# Fitting a small binder to an acidic surface

How does a protein grip a surface crowded with carboxylates? Aspartate and glutamate are comfortable in water, and a partner that covers them must replace the interactions it takes away. Our site mixes these acids with aromatic rings, so a binder faces questions of charge and shape together.

The target is a halobacterial output domain-containing protein: MDGDALAGIVALFGGLTRAELSTAVREHAGRHGDGTEHPDDAIDAAQDAYELLAVAHDGTTVLVPGPTAFPEPPAGAEDLPHILADTERRTVPAAARADAVRQRLTAAAADADPGSEHACRLVDVTYDAEAWVAVDLSGVRNTLTDHTGGPSEDA

We start from this 87-residue minibinder: GKRILNLADKKGNVLKTITIDVSKAILEFKRGVITAEVVDEETGEKYTIYITRTGKVVVDKEGIRKYLVQFKSEEEYERFRKALESQ

Structure prediction before any mutation:
């Protein structure tokens, strides 16, 4: 299951804990004859690609559709909120999403090699995030593009 | 003039269409991207359109669902881009 499908399932509920998303994925897979589904790697990959974002909300961590996702529930998943009626529906505020994406991209930029391929991909993510929620990530981009460049050589 | 936009998923499947009038778009240059608020002329639904740094045209409904605009040709894309940017 790809990250847009995971984001699509999450969007049906507004936000899901990792355990709740795992349950929804397994429920959907079981109903469509896909056999045993082990969603942990798919969820990790979607988070790594910023297709899912972990956000602190009401004392827990929930996953929401991330800034790079085009949420598209897989076929039949639209029934999941009815099937999993006991699973909480959530509305995660834009401010919480903004804080989470800024914190994560700031940490990622601090660890990235400026100008690297990874840093270039993170720059693209900062623009997706700014279109996705009201947040200013220009400082993150400065770190990623080595605007302090050459202090180790020019010191 | 009005334009019909084919709204697709990342796989190229057209999921729906909207009809917009680019001359009525409200443009903003935010955070390194041009964004426009538009209304589907047939339903009255509001959408946000933006062009990514890689040149893709994204249509977003209230942060809930995103689509890619599928153009028939590079020429159609460039006409749309110019019309939006010059509004």
């Amino acid at each position: 299951m790809d990250g847009d499908a995971l984001a699509g399932i999450v969007a049906l509920f507004g936000g899901l804990t990792r355990a709740e998303l795992s349950t929804a994925v397994r429920e959907h897979a079981g109903r469509h004859g896909d056999g045993t589904e082990h969603p942990d790697d798919a969820i990790d990959a979607a988070q790594d690609a910023y297709e899912l974002l972990a956000v602190a909300h009401d004392g827990t961590t929930v996953l929401v559709p991330g800034p790079t996702a085009f949420p598209e529930p897989p076929a039949g998943a639209e029934d999941l909120p009815h099937i999993l009626a006991d699973t909480e529906r959530r509305t995660v505020p834009a401010a919480a999403r903004a804080d989470a994406v800024r914190q994560r991209l700031t940490a990622a930029a601090a660890d990235a090699d400026p100008g690297s391929e990874h840093a270039c991909r993170l720059v693209d993510v900062t623009y997706d995030a700014e279109a996705w929620v009201a947040v200013d990530l220009s400082g993150v981009r400065n770190t990623l593009t080595d605007h302090t460049g050459g202090p180790s050589e020019d010191a | 003039g009005k334009r019909i936009l084919n709204l697709a998923d990342k796989k190229g499947n057209v999921l729906k269409t909207i009809t917009i009038d680019v001359s009525k778009a409200i443009l903003e240059f935010k955070r390194g991207v041009i964004t426009a608020e538009v209304v589907d002329e047939e339903t009255g639904e509001k959408y946000t359109i933006y062009i990514t740094r890689t040149g893709k045209v994204v249509v977003d409904k209230e942060g809930i669902r995103k689509y890619l605009v599928q153009f028939k040709s590079e020429e159609e894309y460039e006409r749309f881009r110019k019309a939006l940017e010059s509004q």

Nobody has measured binding here; every structure and outcome comes from a computational model. Each step mutates the working design, meaning the best one so far, and is judged against it.

## 1. Arg53 to Pro

We begin in a binder loop, where Arg53 rests against the target's Tyr127. With proline in its place, predicted affinity goes sharply up, and this becomes our working design.

Proline lies on the same ring, but the binder settles differently. Its Arg31 gains a salt bridge to target Glu130, while also approaching the positive target Arg141, and its Tyr50 gains a hydrogen bond to target Asp128. Proline restricts the backbone, so it may hold the loop in a shape that suits these neighbours.

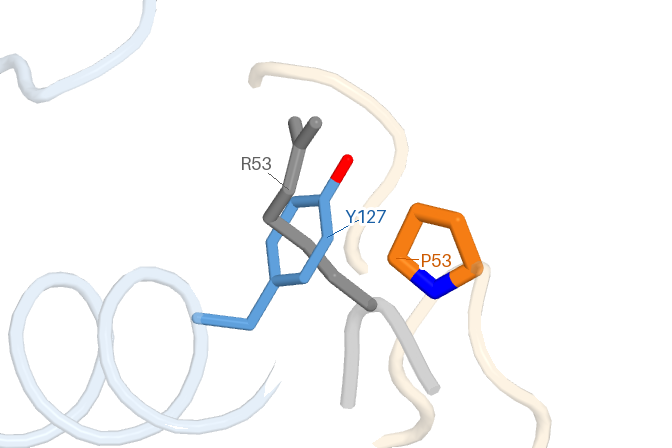
Arg53 to Pro beside target Tyr127, with the old binder laid onto the new pose; the old side chain is gray, the new one orange and target residues blue. These views use one predicted model apiece and draw its polar contacts as dashes; the text counts only contacts that most of the models share.

## 2. Arg31 to Asp

Now we reverse a charge. The binder's loop residue Arg31 pairs with target Glu130, touches target Asp136 and hydrogen-bonds to the backbone of target Val135. Built from the working design, the aspartate variant is the weaker binder in the prediction, so we keep arginine.

Aspartate makes none of those contacts and puts a negative charge near target Asp136. Lost attraction and new repulsion probably both contribute.

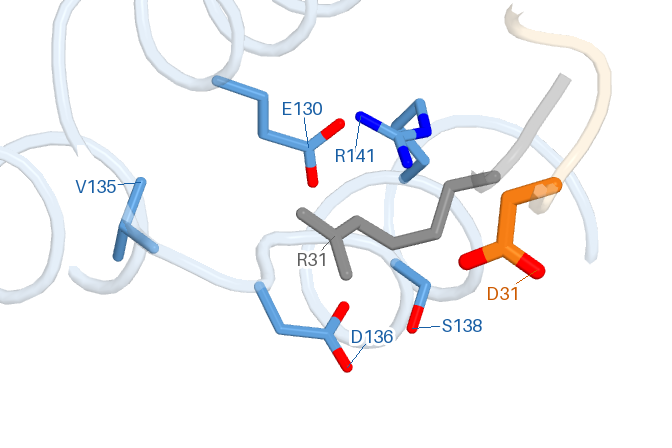
Arg31 to Asp, with target Glu130, Val135, Asp136 and Arg141.

## 3. Thr54 to Ile and Lys56 to Thr

In the binder, loop residue Thr54 hydrogen-bonds to target Asp124 and leans on target Tyr127, while Lys56, on the following strand, bridges target Asp124 and Asp128. Should the binder carry both mutations, its affinity is expected to fall steeply. We keep neither.

Isoleucine touches target Asp124 and Tyr127, but its side chain cannot hydrogen-bond, and the new threonine finds no lasting partner. The lost polar contacts are the likely cause, though we cannot divide the blame.

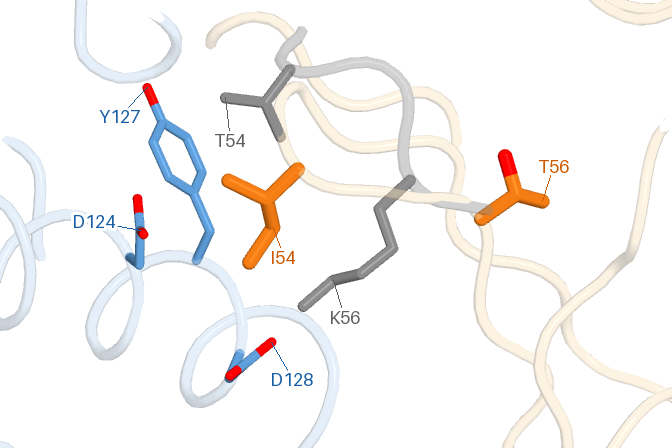
Thr54 to Ile and Lys56 to Thr near target Asp124, Tyr127 and Asp128, with the old binder laid onto the new pose.

## 4. Pro53 to Val

The binder's Pro53 sits on target Tyr127, and valine offers a similar amount of hydrocarbon. For this variant, predicted affinity declines greatly, so proline stays.

Valine still reaches the ring, but the binder shifts, and its Val33 and Thr52 come away from that tyrosine. This suggests that backbone shape matters here more than a greasy side chain does.

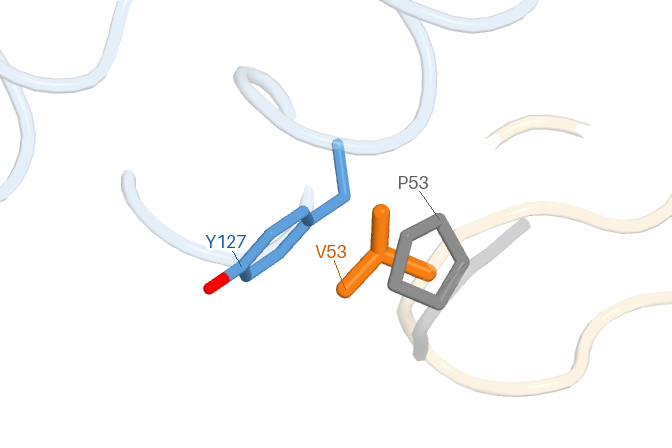
Pro53 to Val beside target Tyr127, with the old binder laid onto the new pose.

## 5. Tyr50 to Arg and Arg65 to Lys

Two binder strands change together. Tyr50 touches target Ala131 and hydrogen-bonds to target Asp128; Arg65 lies against target Phe70 and bonds to the backbone of that same aspartate. Swapping in the pair is predicted to leave us a stronger binder, and we carry both forward.

Arg50 keeps the alanine contact, while Lys65 trades the old contacts for a salt bridge to target Glu72. That bridge, or the extra positive charge near an acidic surface, may outweigh the lost hydrogen bonds. Neither mutation is tested alone.

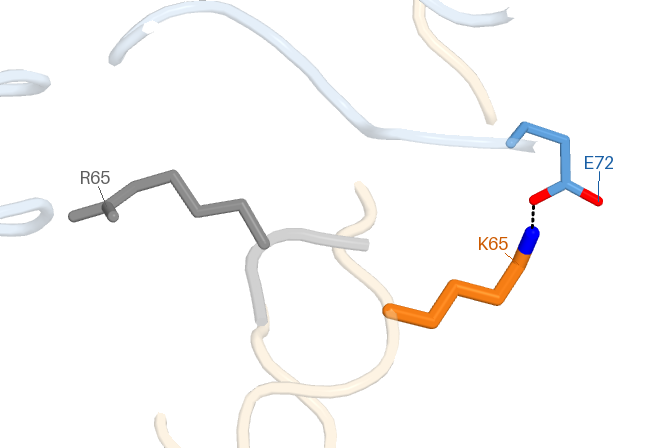
Arg65 to Lys beside target Glu72, with the old binder laid onto the new pose.

## 6. Arg31 to Asp and Thr35 to Glu

The binder's Arg31 still reaches target Glu130 and Asp136, whereas its strand residue Thr35 has no regular partner. In the model, this pair appears highly detrimental to binding, and we set it aside.

Asp31 again faces target Asp136, and Glu35 engages nothing consistently. The binder moves, breaking the links from its Thr54 to target Asp124 and its Lys56 to target Asp128. Adding negative charge probably makes this surface harder to approach.

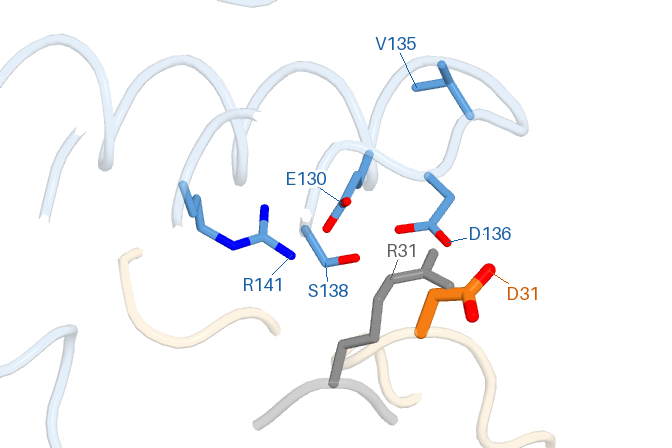
Arg31 to Asp among target Glu130, Asp136, Ser138 and Arg141.

## 7. Thr54 to Tyr

The binder's Thr54 nestles against target Asp124 and Tyr127, hydrogen-bonding to the acid. With tyrosine here, computed affinity goes far down, so we retain threonine.

Tyrosine still touches the aspartate, but both the hydrogen bond and the contact with the target's ring disappear. It does have a hydroxyl, presumably too far from the backbone to do the same job.

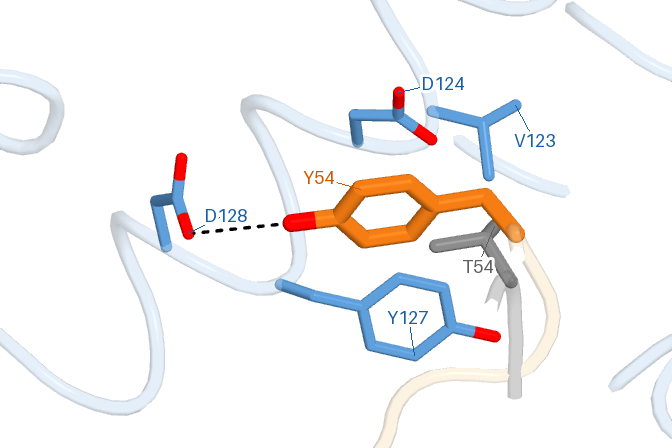
Thr54 to Tyr, with target Val123, Asp124, Tyr127 and Asp128.

## 8. Lys66 to Ile and Tyr67 to Val

These are neighbours on a binder strand: Lys66 lies against target Phe70, and Tyr67 only grazes it. We build the double variant from the working design, and it is predicted to be much the weaker binder. It goes no further.

The model cannot place this variant reliably, so we have no new contacts to explain the result.

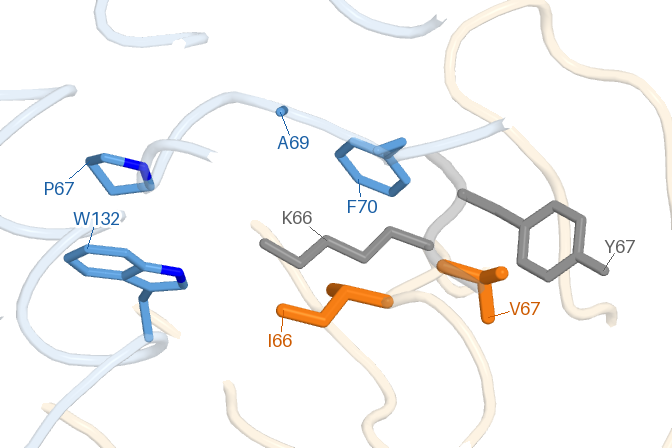
Lys66 to Ile and Tyr67 to Val, with target Pro67, Ala69, Phe70 and Trp132.

## 9. Lys56 to Ile

This time the binder's Lys56, salt-bridged to target Asp128, changes alone. Should the binder carry isoleucine here, its modelled affinity falls a long way. Lysine stays.

Isoleucine makes no persistent contact, the binder shifts, and its Arg31 loses the bridge to target Glu130. The lysine's charge may therefore help position the wider interface, which also fits step 3.

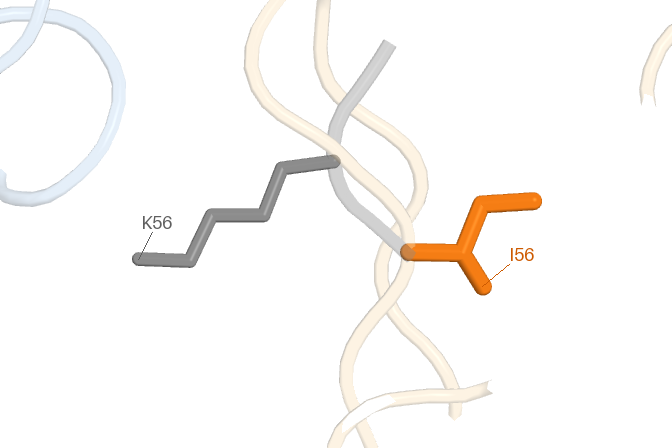
Lys56 to Ile, with the old binder laid onto the new pose and no target residue close enough to draw.

## 10. Pro53 to Arg

Here the binder's Pro53, resting on target Tyr127, returns to its starting identity. For the arginine variant, computed affinity declines sharply, and we keep proline.

Arginine touches the ring but brings its charge near target Arg141, and in the shifted complex binder Arg31 parts from target Glu130. Repulsion may add to the cost, but uncharged valine also fares badly, so loop shape remains the likelier common explanation.

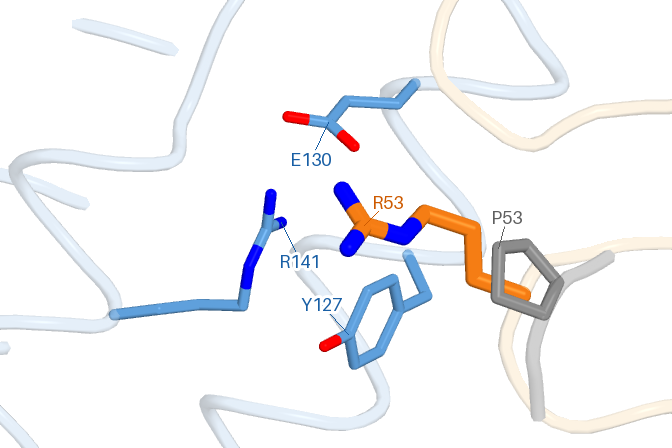
Pro53 to Arg near target Tyr127, Glu130 and Arg141, with the old binder laid onto the new pose.

## 11. Arg31 to Lys and Arg50 to Ile

The binder's Arg31 spans target Glu130 and Asp136, and its Arg50 covers target Ala131. Swapping in lysine and isoleucine is expected to leave a far weaker binder, so both arginines remain.

Isoleucine keeps the alanine contact, but lysine holds on to nothing, and the binder moves. Perhaps position 31 needs the reach of arginine's broad guanidinium group, although the charge removed at position 50 could matter too.

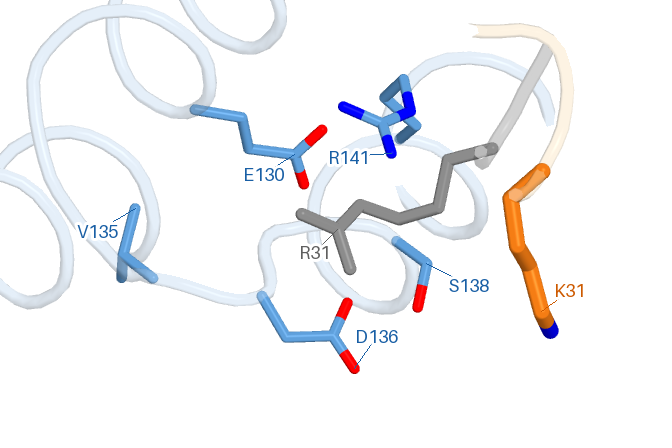
Arg31 to Lys, with target Glu130, Val135, Asp136 and Arg141.

## 12. Pro53 to Leu and Lys66 to Leu

Each of these binder residues meets an aromatic ring: Pro53 has target Tyr127, and Lys66 has target Phe70. Leucine at both appears severely detrimental to predicted binding, and the working design stands.

No dependable arrangement of the complex emerges, so contacts cannot tell us why. Losing proline is a reasonable suspect, given steps 4 and 10, but position 66 may contribute.

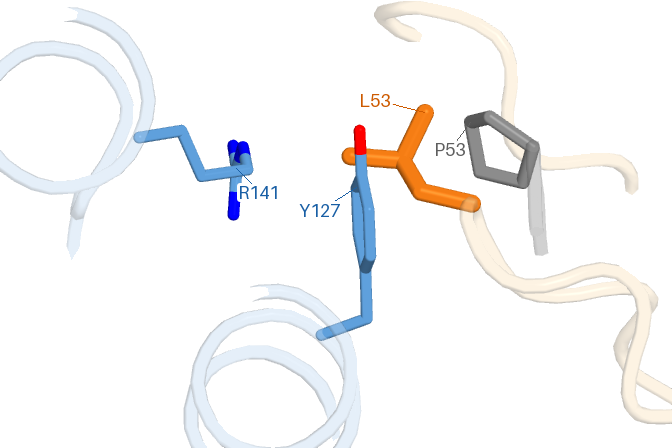
Pro53 to Leu near target Tyr127 and Arg141, with the variant laid onto the earlier design's pose.

## 13. Pro53 to Phe and Tyr67 to Leu

Now an aromatic ring replaces the binder's Pro53 beside target Tyr127, and leucine replaces its Tyr67, which brushes target Phe70. Predicted affinity goes steeply down, and we drop the pair.

Again the binder's placement is uncertain. We might imagine the two rings stacking, but we have no evidence of it, and no way to separate the mutations.

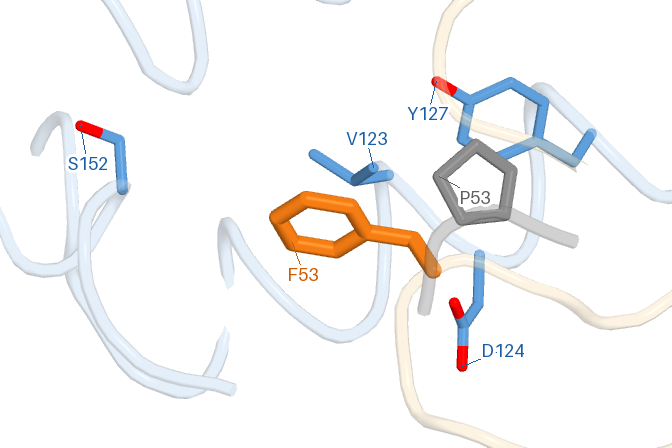
Pro53 to Phe, with target Val123, Asp124 and Tyr127.

## 14. Thr52 to Tyr

The binder's Thr52 sits on the strand just before the proline, touching target Tyr127. Built from the working design, the tyrosine variant is the stronger binder in the model, and we adopt it.

Tyrosine keeps that contact and extends to target Asp128, lying against it and making a hydrogen bond. Binder Arg31 also regains its bond to the backbone of target Val135. The larger side chain probably helps by serving a ring and an acid at once.

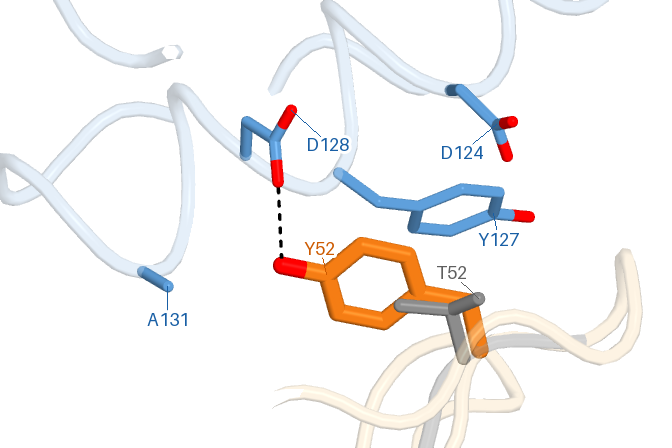
Thr52 to Tyr, with target Asp124, Tyr127, Asp128 and Ala131.

## 15. Thr54 to His and Tyr67 to Phe

The binder's Thr54 still bonds to target Asp124 and touches target Tyr127, while its Tyr67 skims target Phe70. Should the binder carry histidine and phenylalanine, its affinity is predicted to fall, so we take neither.

Phenylalanine skims the target just as tyrosine does. Histidine preserves the hydrogen bond but loses the ring contact, a plausible cost that a new bridge from binder Lys11 to target Asp2 apparently does not repay.

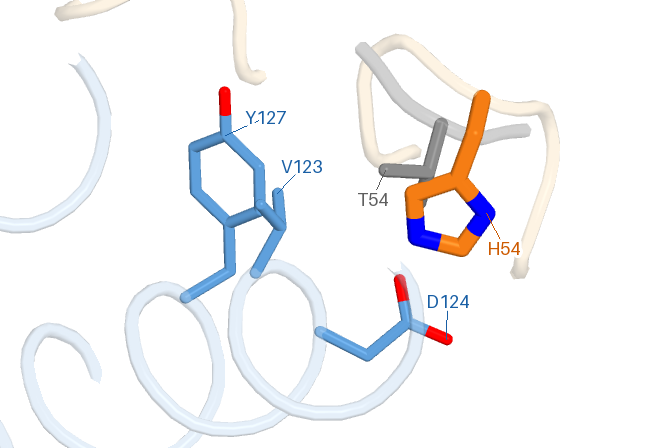
Thr54 to His, with target Val123, Asp124 and Tyr127.

## 16. Thr54 to Asn

Here a small amide replaces the binder's Thr54 against target Asp124 and Tyr127. For this variant, modelled affinity declines, and threonine stays.

Asparagine makes the hydrogen bond but no longer fits snugly against either residue. Of the side chains tried here, only threonine both bonds to the acid and touches the ring, which likely explains its advantage.

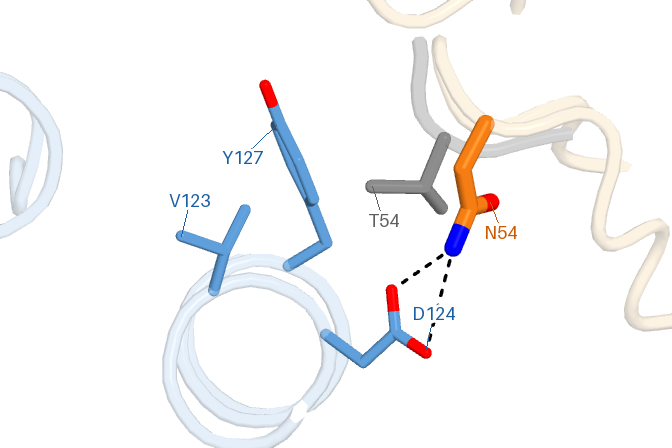
Thr54 to Asn, with target Val123, Asp124 and Tyr127.

## What this target asks of a binder

The best design overall comes from step 14: GKRILNLADKKGNVLKTITIDVSKAILEFKRGVITAEVVDEETGEKYTIRIYPTGKVVVDKEGIKKYLVQFKSEEEYERFRKALESQ

It carries Arg53 to Pro, Tyr50 to Arg, Arg65 to Lys and Thr52 to Tyr. Its interface is modelled with confidence, and it is predicted to bind far better than the start.

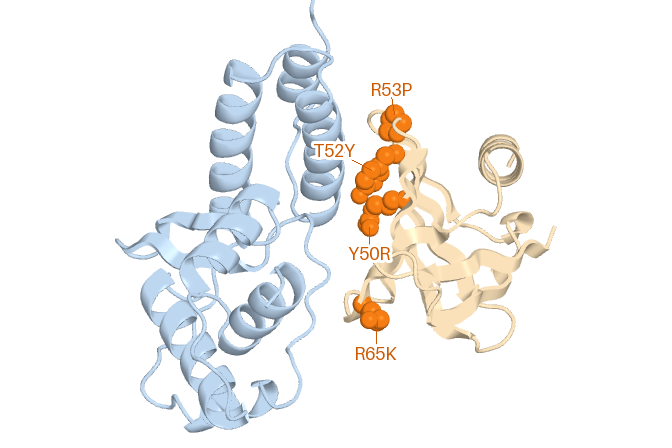
The whole final complex, with the target pale blue, the binder pale orange and side chains that differ from the start as orange spheres.

The predictions favor a closely fitted binder segment over target Asp124, Tyr127 and Asp128: tyrosine at 52 to reach both ring and acid, proline at 53 to constrain the loop, and threonine at 54 to combine a hydrogen bond with close packing.

Around that segment, they favor positive side chains that reach particular acids, notably binder Arg31 for target Glu130 and Asp136, and binder Lys56 for target Asp128. The binder's Arg50 and Lys65 are supported only as a pair. Its Lys10 bridges target Asp4 and Glu51 and joins its Lys66 and Leu68 around target Phe70, though no step isolates their contributions.

The predictions argue against an acid at binder position 31, an uncharged residue at 56, and the replacements tried for Pro53 and Thr54. They also discourage trading charged or hydrogen-bonding side chains for plain hydrocarbon: on this surface, they favor covering the rings while giving the neighbouring carboxylates a partner.